A phenylalanine on a β-strand, with a valine beside it, marks this site on the target, N-acetylglutamate synthase from Bacteroidota (possibly a single domain of it).

Target sequence: MEPEINYHNKQFRVVFNSSAGEVDAGLVFTYRQNRHILTCSYAGGTILQGFILGKIDPANGNLDFVYQQINSAGVLSSGTCHSVPKVLPSGKLQLYESWKWTFGRSGKGTSILEEI

The binder is an antibody Fv that starts as: VH: DVQLQESGPSLVKPSQTLSLTCSVTGDIRVFRGVSWIRKFPGNRLEYMGFVDDDDDTDYNPSLKSRISITRDTSKNQYYLDLNSVTTEDTATYYCANLTLSYWGQGTLVTVSA VL: DIVLTQSPATLSVTPGNSVSLSCRASQSISDVLHWYQQKSHESPRLLIKYATTRESGIPSRFSGSGSGTDFTLSINSVETEDFGMYFCQQSNQYPLTFGGGTKLEIK

Numbering runs sequentially along each chain, not by an antibody scheme. All structures and binding changes here come from computation, with nothing measured at the bench.

At the start, heavy-chain F50 and L98 lie against that phenylalanine, target F16, while heavy-chain T99 and light-chain Y50 cover target V15. Light-chain D31 and K49 form salt bridges with target R13 and E114, respectively. Each mutant is built on and compared with the template, the best design so far.

Problem 1. What does heavy-chain R32S, in CDR-H1, do to binding?

Solution. Predicted affinity rises, and the mutant becomes the template. The arginine rests on target Y96, whereas serine only grazes target Y96 and I112. Heavy-chain D54 now settles against target T110, suggesting that removing the long side chain lets the neighboring loop seat better.

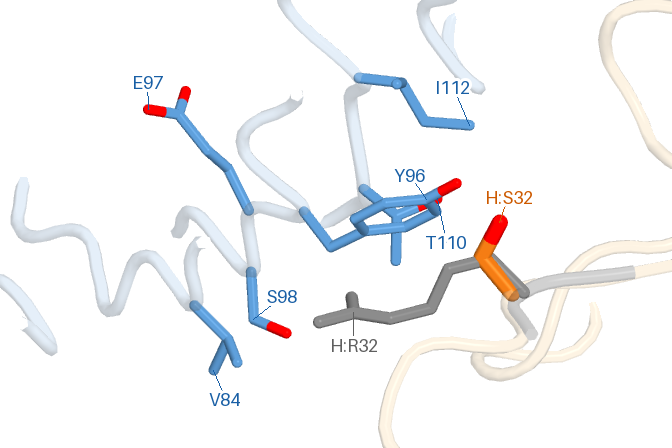
Heavy-chain R32S, with the old side chain gray, the new one orange, and target residues including Y96, T110 and I112 blue. Only one of the repeated predictions is pictured each time, with dashes for its possible hydrogen bonds; the text counts only contacts that most of the models share.

Problem 2. How does heavy-chain F50L fare with light-chain K49L, Y50F and S91I?

Solution. The predicted loss is large, so the template stays. In the template, heavy-chain F50 meets target F16, S18 and A20, light-chain K49 pairs with target E114, light-chain Y50 covers target R13 and V15, and light-chain S91 skims target V23. The mutant cannot be placed reliably, leaving its contacts unknown. Losing an aromatic ring and a salt-bridging charge is plausibly costly, but no swap is isolated.

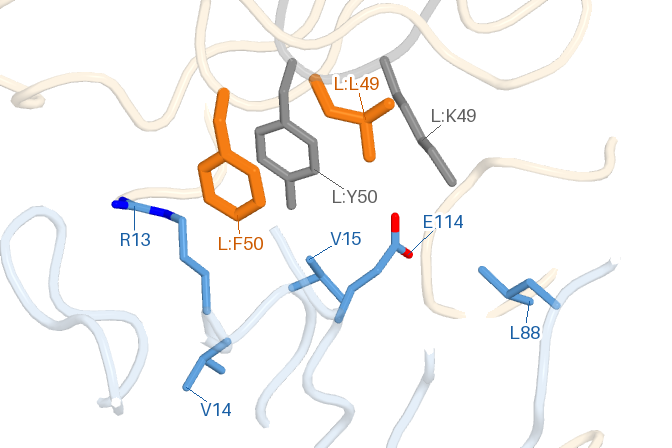
Light-chain Y50F and K49L near target R13, V15 and E114.

Problem 3. What follows from heavy-chain F50W, D54F, L98G and Y102T?

Solution. This mutant is expected to be a much weaker binder and is dropped. Its binding geometry is too uncertain to read. In the template, heavy-chain F50 and L98 both touch target F16, so enlarging one and stripping the other of its side chain may spoil that hydrophobic fit. The swaps at heavy-chain D54, against target T110, and Y102, just reaching target K86, could also contribute.

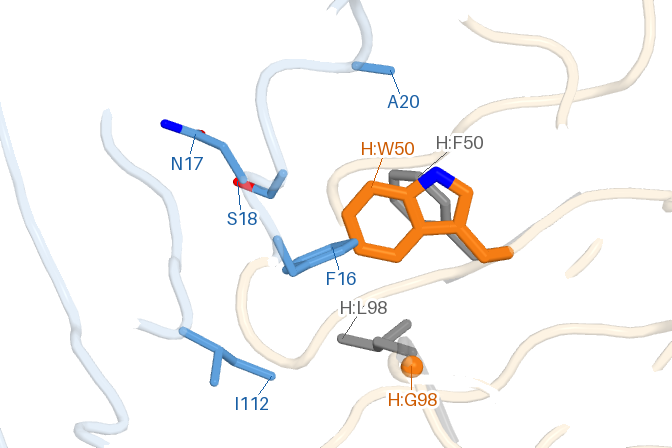
Heavy-chain F50W and L98G, laid onto the template's pose, near target F16, S18, A20 and I112.

Problem 4. What is the effect of light-chain N92Y and Y94R in CDR-L3?

Solution. The pair is predicted to be beneficial and is carried forward. Light-chain Y94 only brushes target F16 and G21, but arginine hydrogen-bonds to the backbone of target N17 and S18. It also lies against target A20, which heavy-chain F50 and D58 give up. Light-chain N92Y trades faint contact with target V23 and A25 for nothing steady. The arginine, a long donor suited to reaching backbone carbonyls, is therefore the likelier contributor.

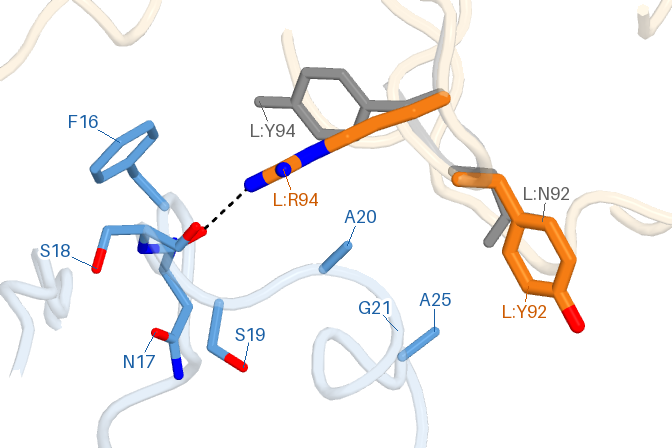
Light-chain Y94R and N92Y near target N17, S18, A20 and A25.

Problem 5. How do heavy-chain V30T and T99I combine with light-chain S30G and R94L?

Solution. Predicted affinity falls, and the template stands. Leucine at light-chain 94 has no side-chain donor and loses all the arginine's contacts, the most plausible cause. Heavy-chain V30T keeps target K86 and Y96, loses target V84 and hydrogen-bonds through its backbone to target Y96. Heavy-chain 99 stays on target V15, and light-chain 30 has no stable contact either way.

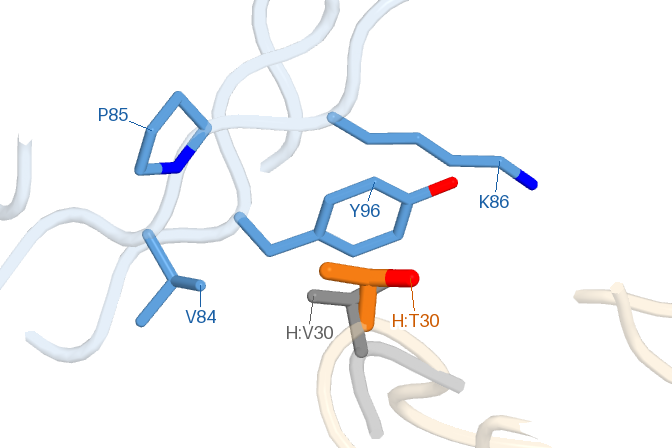
Heavy-chain V30T near target V84, K86 and Y96.

Problem 6. What happens with heavy-chain D54E and light-chain D31Y?

Solution. Together they are predicted to be deleterious, and neither is kept. The longer glutamate turns glancing contacts into a salt bridge and backbone hydrogen bond with target K108, plus packing against target G109 and T110. Heavy-chain D52 also gains contacts with target S18 and T110. However, light-chain D31Y exchanges its salt bridge to target R13 for packing and a hydrogen bond at target A25, and heavy-chain V30 leaves target V84. The lost charge pair may outweigh the additions.

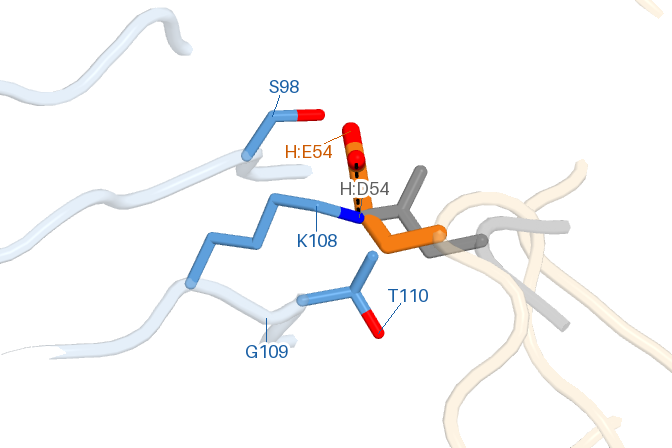
Heavy-chain D54E near target K108, G109 and T110.

Problem 7. What do heavy-chain V30T, V34L, D56V and T99I do together?

Solution. They give a predicted gain and form the new template. Heavy-chain I99 offers target V15 a more hydrophobic partner, and heavy-chain V56 meets target S18 without the aspartate's charge. Nearby, heavy-chain D52 gains a hydrogen bond to target S18 and packing against target S18 and T110. Heavy-chain T30 retains target K86 and Y96 but not V84, while heavy-chain 34 stays off the interface. Credit cannot be divided, but the two swaps shared with Problem 5 now look less likely to explain that loss.

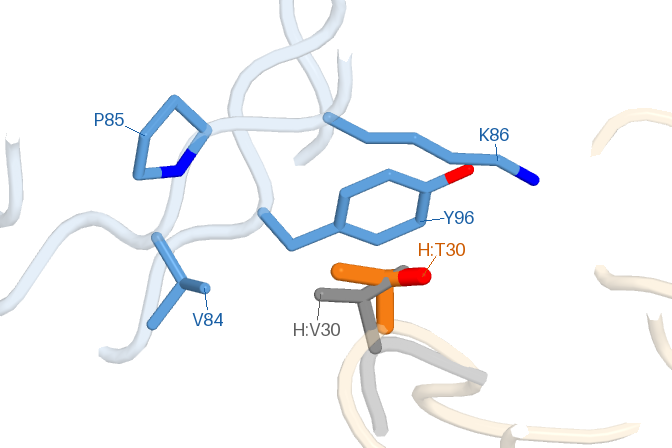
Heavy-chain V30T alongside target V84, P85, K86 and Y96.

Problem 8. How does binding respond to heavy-chain S32T and light-chain S56T?

Solution. Predicted affinity hardly moves, so the template is retained. Threonine at heavy-chain 32 firms up a light touch on target Y96, and light-chain 56 sits on target P89 either way. The added methyl groups seem merely tolerated.

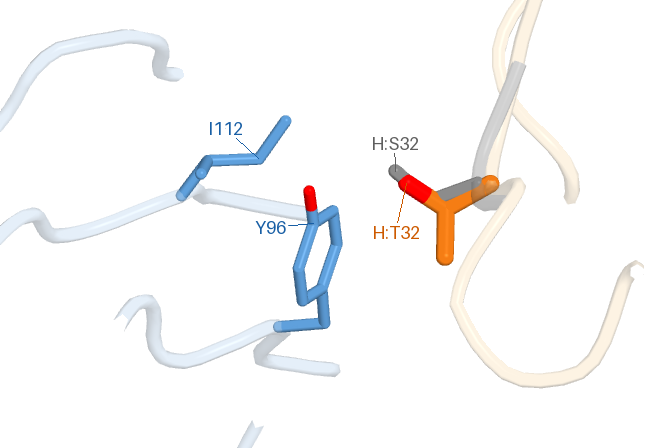
Heavy-chain S32T near target Y96 and I112.

Problem 9. What does light-chain V32Y, in CDR-L1, do alone?

Solution. It is predicted to be neutral and is not adopted. Valine scarcely reaches target R13 and A25, while tyrosine leans on target A25. Meanwhile light-chain Y92 loses the contact it has by now made with that alanine, and heavy-chain L98 leaves target I112, so the changes may cancel.

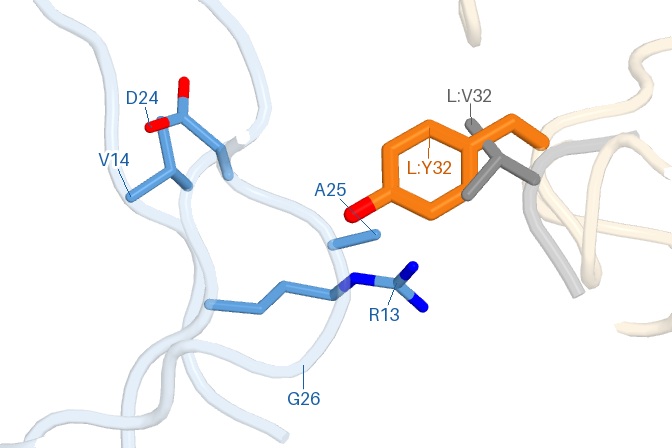
Light-chain V32Y near target R13 and A25.

Problem 10. What comes of heavy-chain S32P with light-chain S30G?

Solution. The mutant is expected to bind about as well as the template, which stays. Proline fits against target Y96 and T110 more closely than serine, and glycine gives up a marginal contact with target A25. Heavy-chain L98 again leaves target I112, and light-chain Y92 leaves target A25, perhaps offsetting the new packing.

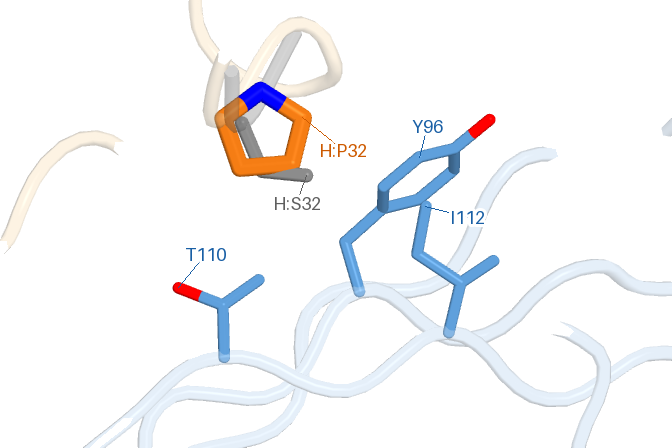
Heavy-chain S32P near target Y96, T110 and I112.

Problem 11. How do heavy-chain I28L and D54A fare?

Solution. This mutant is expected to be a stronger binder and takes over as template. The contacts do not explain why. Heavy-chain 28 has no steady target partner, heavy-chain 54 lies against target K108 and G109 before and after, and heavy-chain L98 and light-chain Y92 lose target I112 and A25. Alanine may avoid the cost of partly burying an unpaired carboxylate, though the leucine could act indirectly.

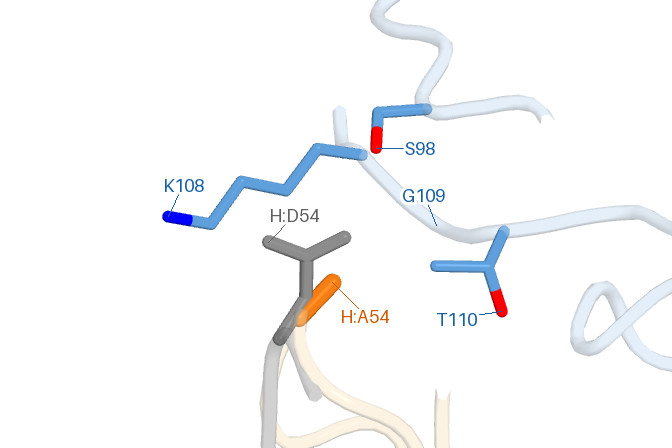
Heavy-chain D54A near target K108, G109 and T110.

Problem 12. What results from heavy-chain D52R and light-chain Y50V?

Solution. Predicted affinity falls sharply, and both swaps are discarded. Heavy-chain D52 hydrogen-bonds to target S18 and T110, including the latter's backbone. Arginine loses those bonds, instead lying on target Y96 and T110 and bonding to the backbone of target E97. The binder shifts: heavy-chain S32 and L98 gain packing, but heavy-chain T30 leaves target Y96 and heavy-chain A54 leaves target K108 and G109. Light-chain V50 still meets target R13 and V15, so the broken hydrogen bonds seem the likelier cause, although the missing ring may matter too.

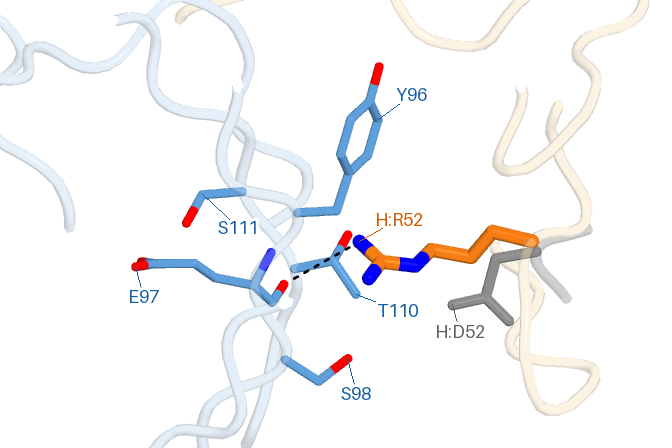
Heavy-chain D52R, with the old binder laid onto the new pose, near target Y96, E97 and T110.

Problem 13. What is the effect of heavy-chain S32P and D53N?

Solution. There is no clear predicted gain or loss, and the template remains. Proline nestles against target Y96, T110 and I112, which serine only skims, while heavy-chain 53 stays at the fringe of target T110. Closer packing at heavy-chain 32 again brings no evident reward.

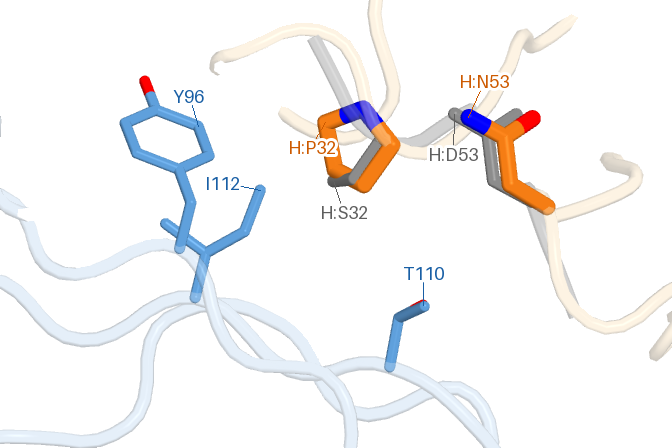
Heavy-chain S32P and D53N near target Y96, T110 and I112.

Problem 14. How does heavy-chain D53N combine with light-chain R94K?

Solution. The pair is predicted to be neutral and is left out. Heavy-chain 53 remains marginal at target T110, and light-chain Y92 regains target A25. Lysine preserves the arginine's hydrogen bond to the backbone of target N17, suggesting that either long, positive donor serves.

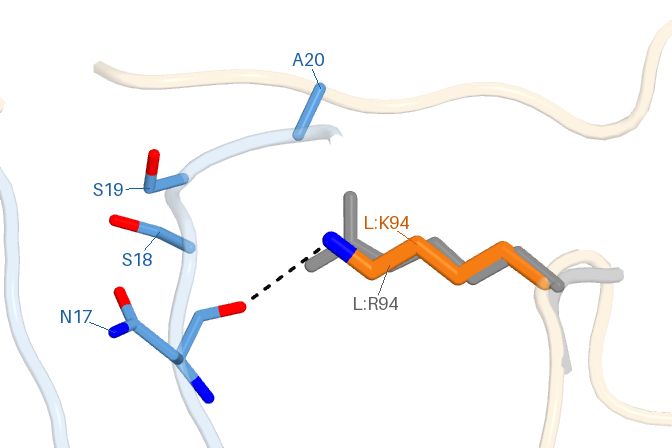
Light-chain R94K near target N17, S18 and A20.

Problem 15. What happens with heavy-chain I99V and light-chain R94S?

Solution. The result is a predicted loss, so the template holds. Valine, though smaller, still touches target V15. Serine loses the bond to the backbone of target N17, presumably being too short. This fits the leucine and lysine results, although light-chain 94 is never changed alone.

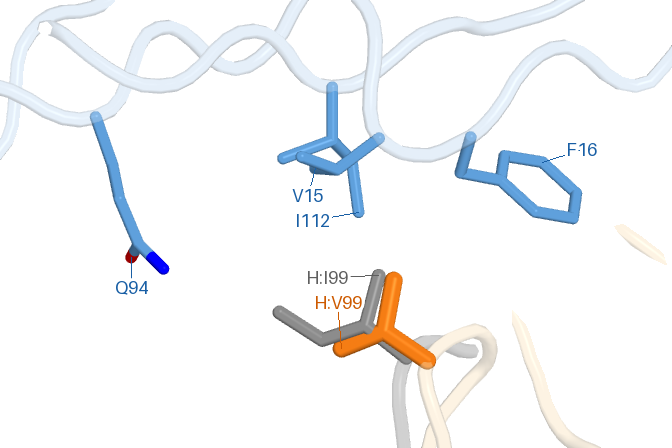
Heavy-chain I99V near target V15 and F16.

The best design is the mutant from Problem 11, expected to be a much stronger binder than the start, with a confidently modelled interface. It carries heavy-chain I28L, V30T, R32S, V34L, D54A, D56V and T99I, plus light-chain N92Y and Y94R.

Final sequence: VH: DVQLQESGPSLVKPSQTLSLTCSVTGDLRTFSGLSWIRKFPGNRLEYMGFVDDADVTDYNPSLKSRISITRDTSKNQYYLDLNSVTTEDTATYYCANLILSYWGQGTLVTVSA VL: DIVLTQSPATLSVTPGNSVSLSCRASQSISDVLHWYQQKSHESPRLLIKYATTRESGIPSRFSGSGSGTDFTLSINSVETEDFGMYFCQQSYQRPLTFGGGTKLEIK

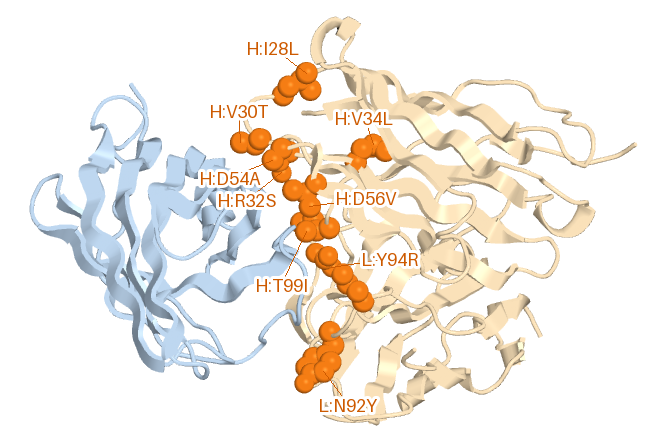
The whole final complex, with the target pale blue, the binder pale orange and side chains that differ from the start as orange spheres.

Against this target, the predictions favor a hydrophobic center, with heavy-chain F50 and L98 on target F16, and heavy-chain I99 and light-chain Y50 on target V15. Around it they favor matched polar partners: heavy-chain D52 for the hydroxyls of target S18 and T110, light-chain D31 and K49 for target R13 and E114, and arginine or lysine at light-chain 94 for the backbone of target N17. Compact, uncharged residues suit heavy-chain 30, 32, 54 and 56.

Most swaps come in groups, so the warnings are largely inferences. The predictions disfavor arginine at heavy-chain 32 or 52, leucine or serine at light-chain 94, broken salt bridges, and resized side chains around target F16. Extra contacts at the rim do not by themselves raise predicted affinity.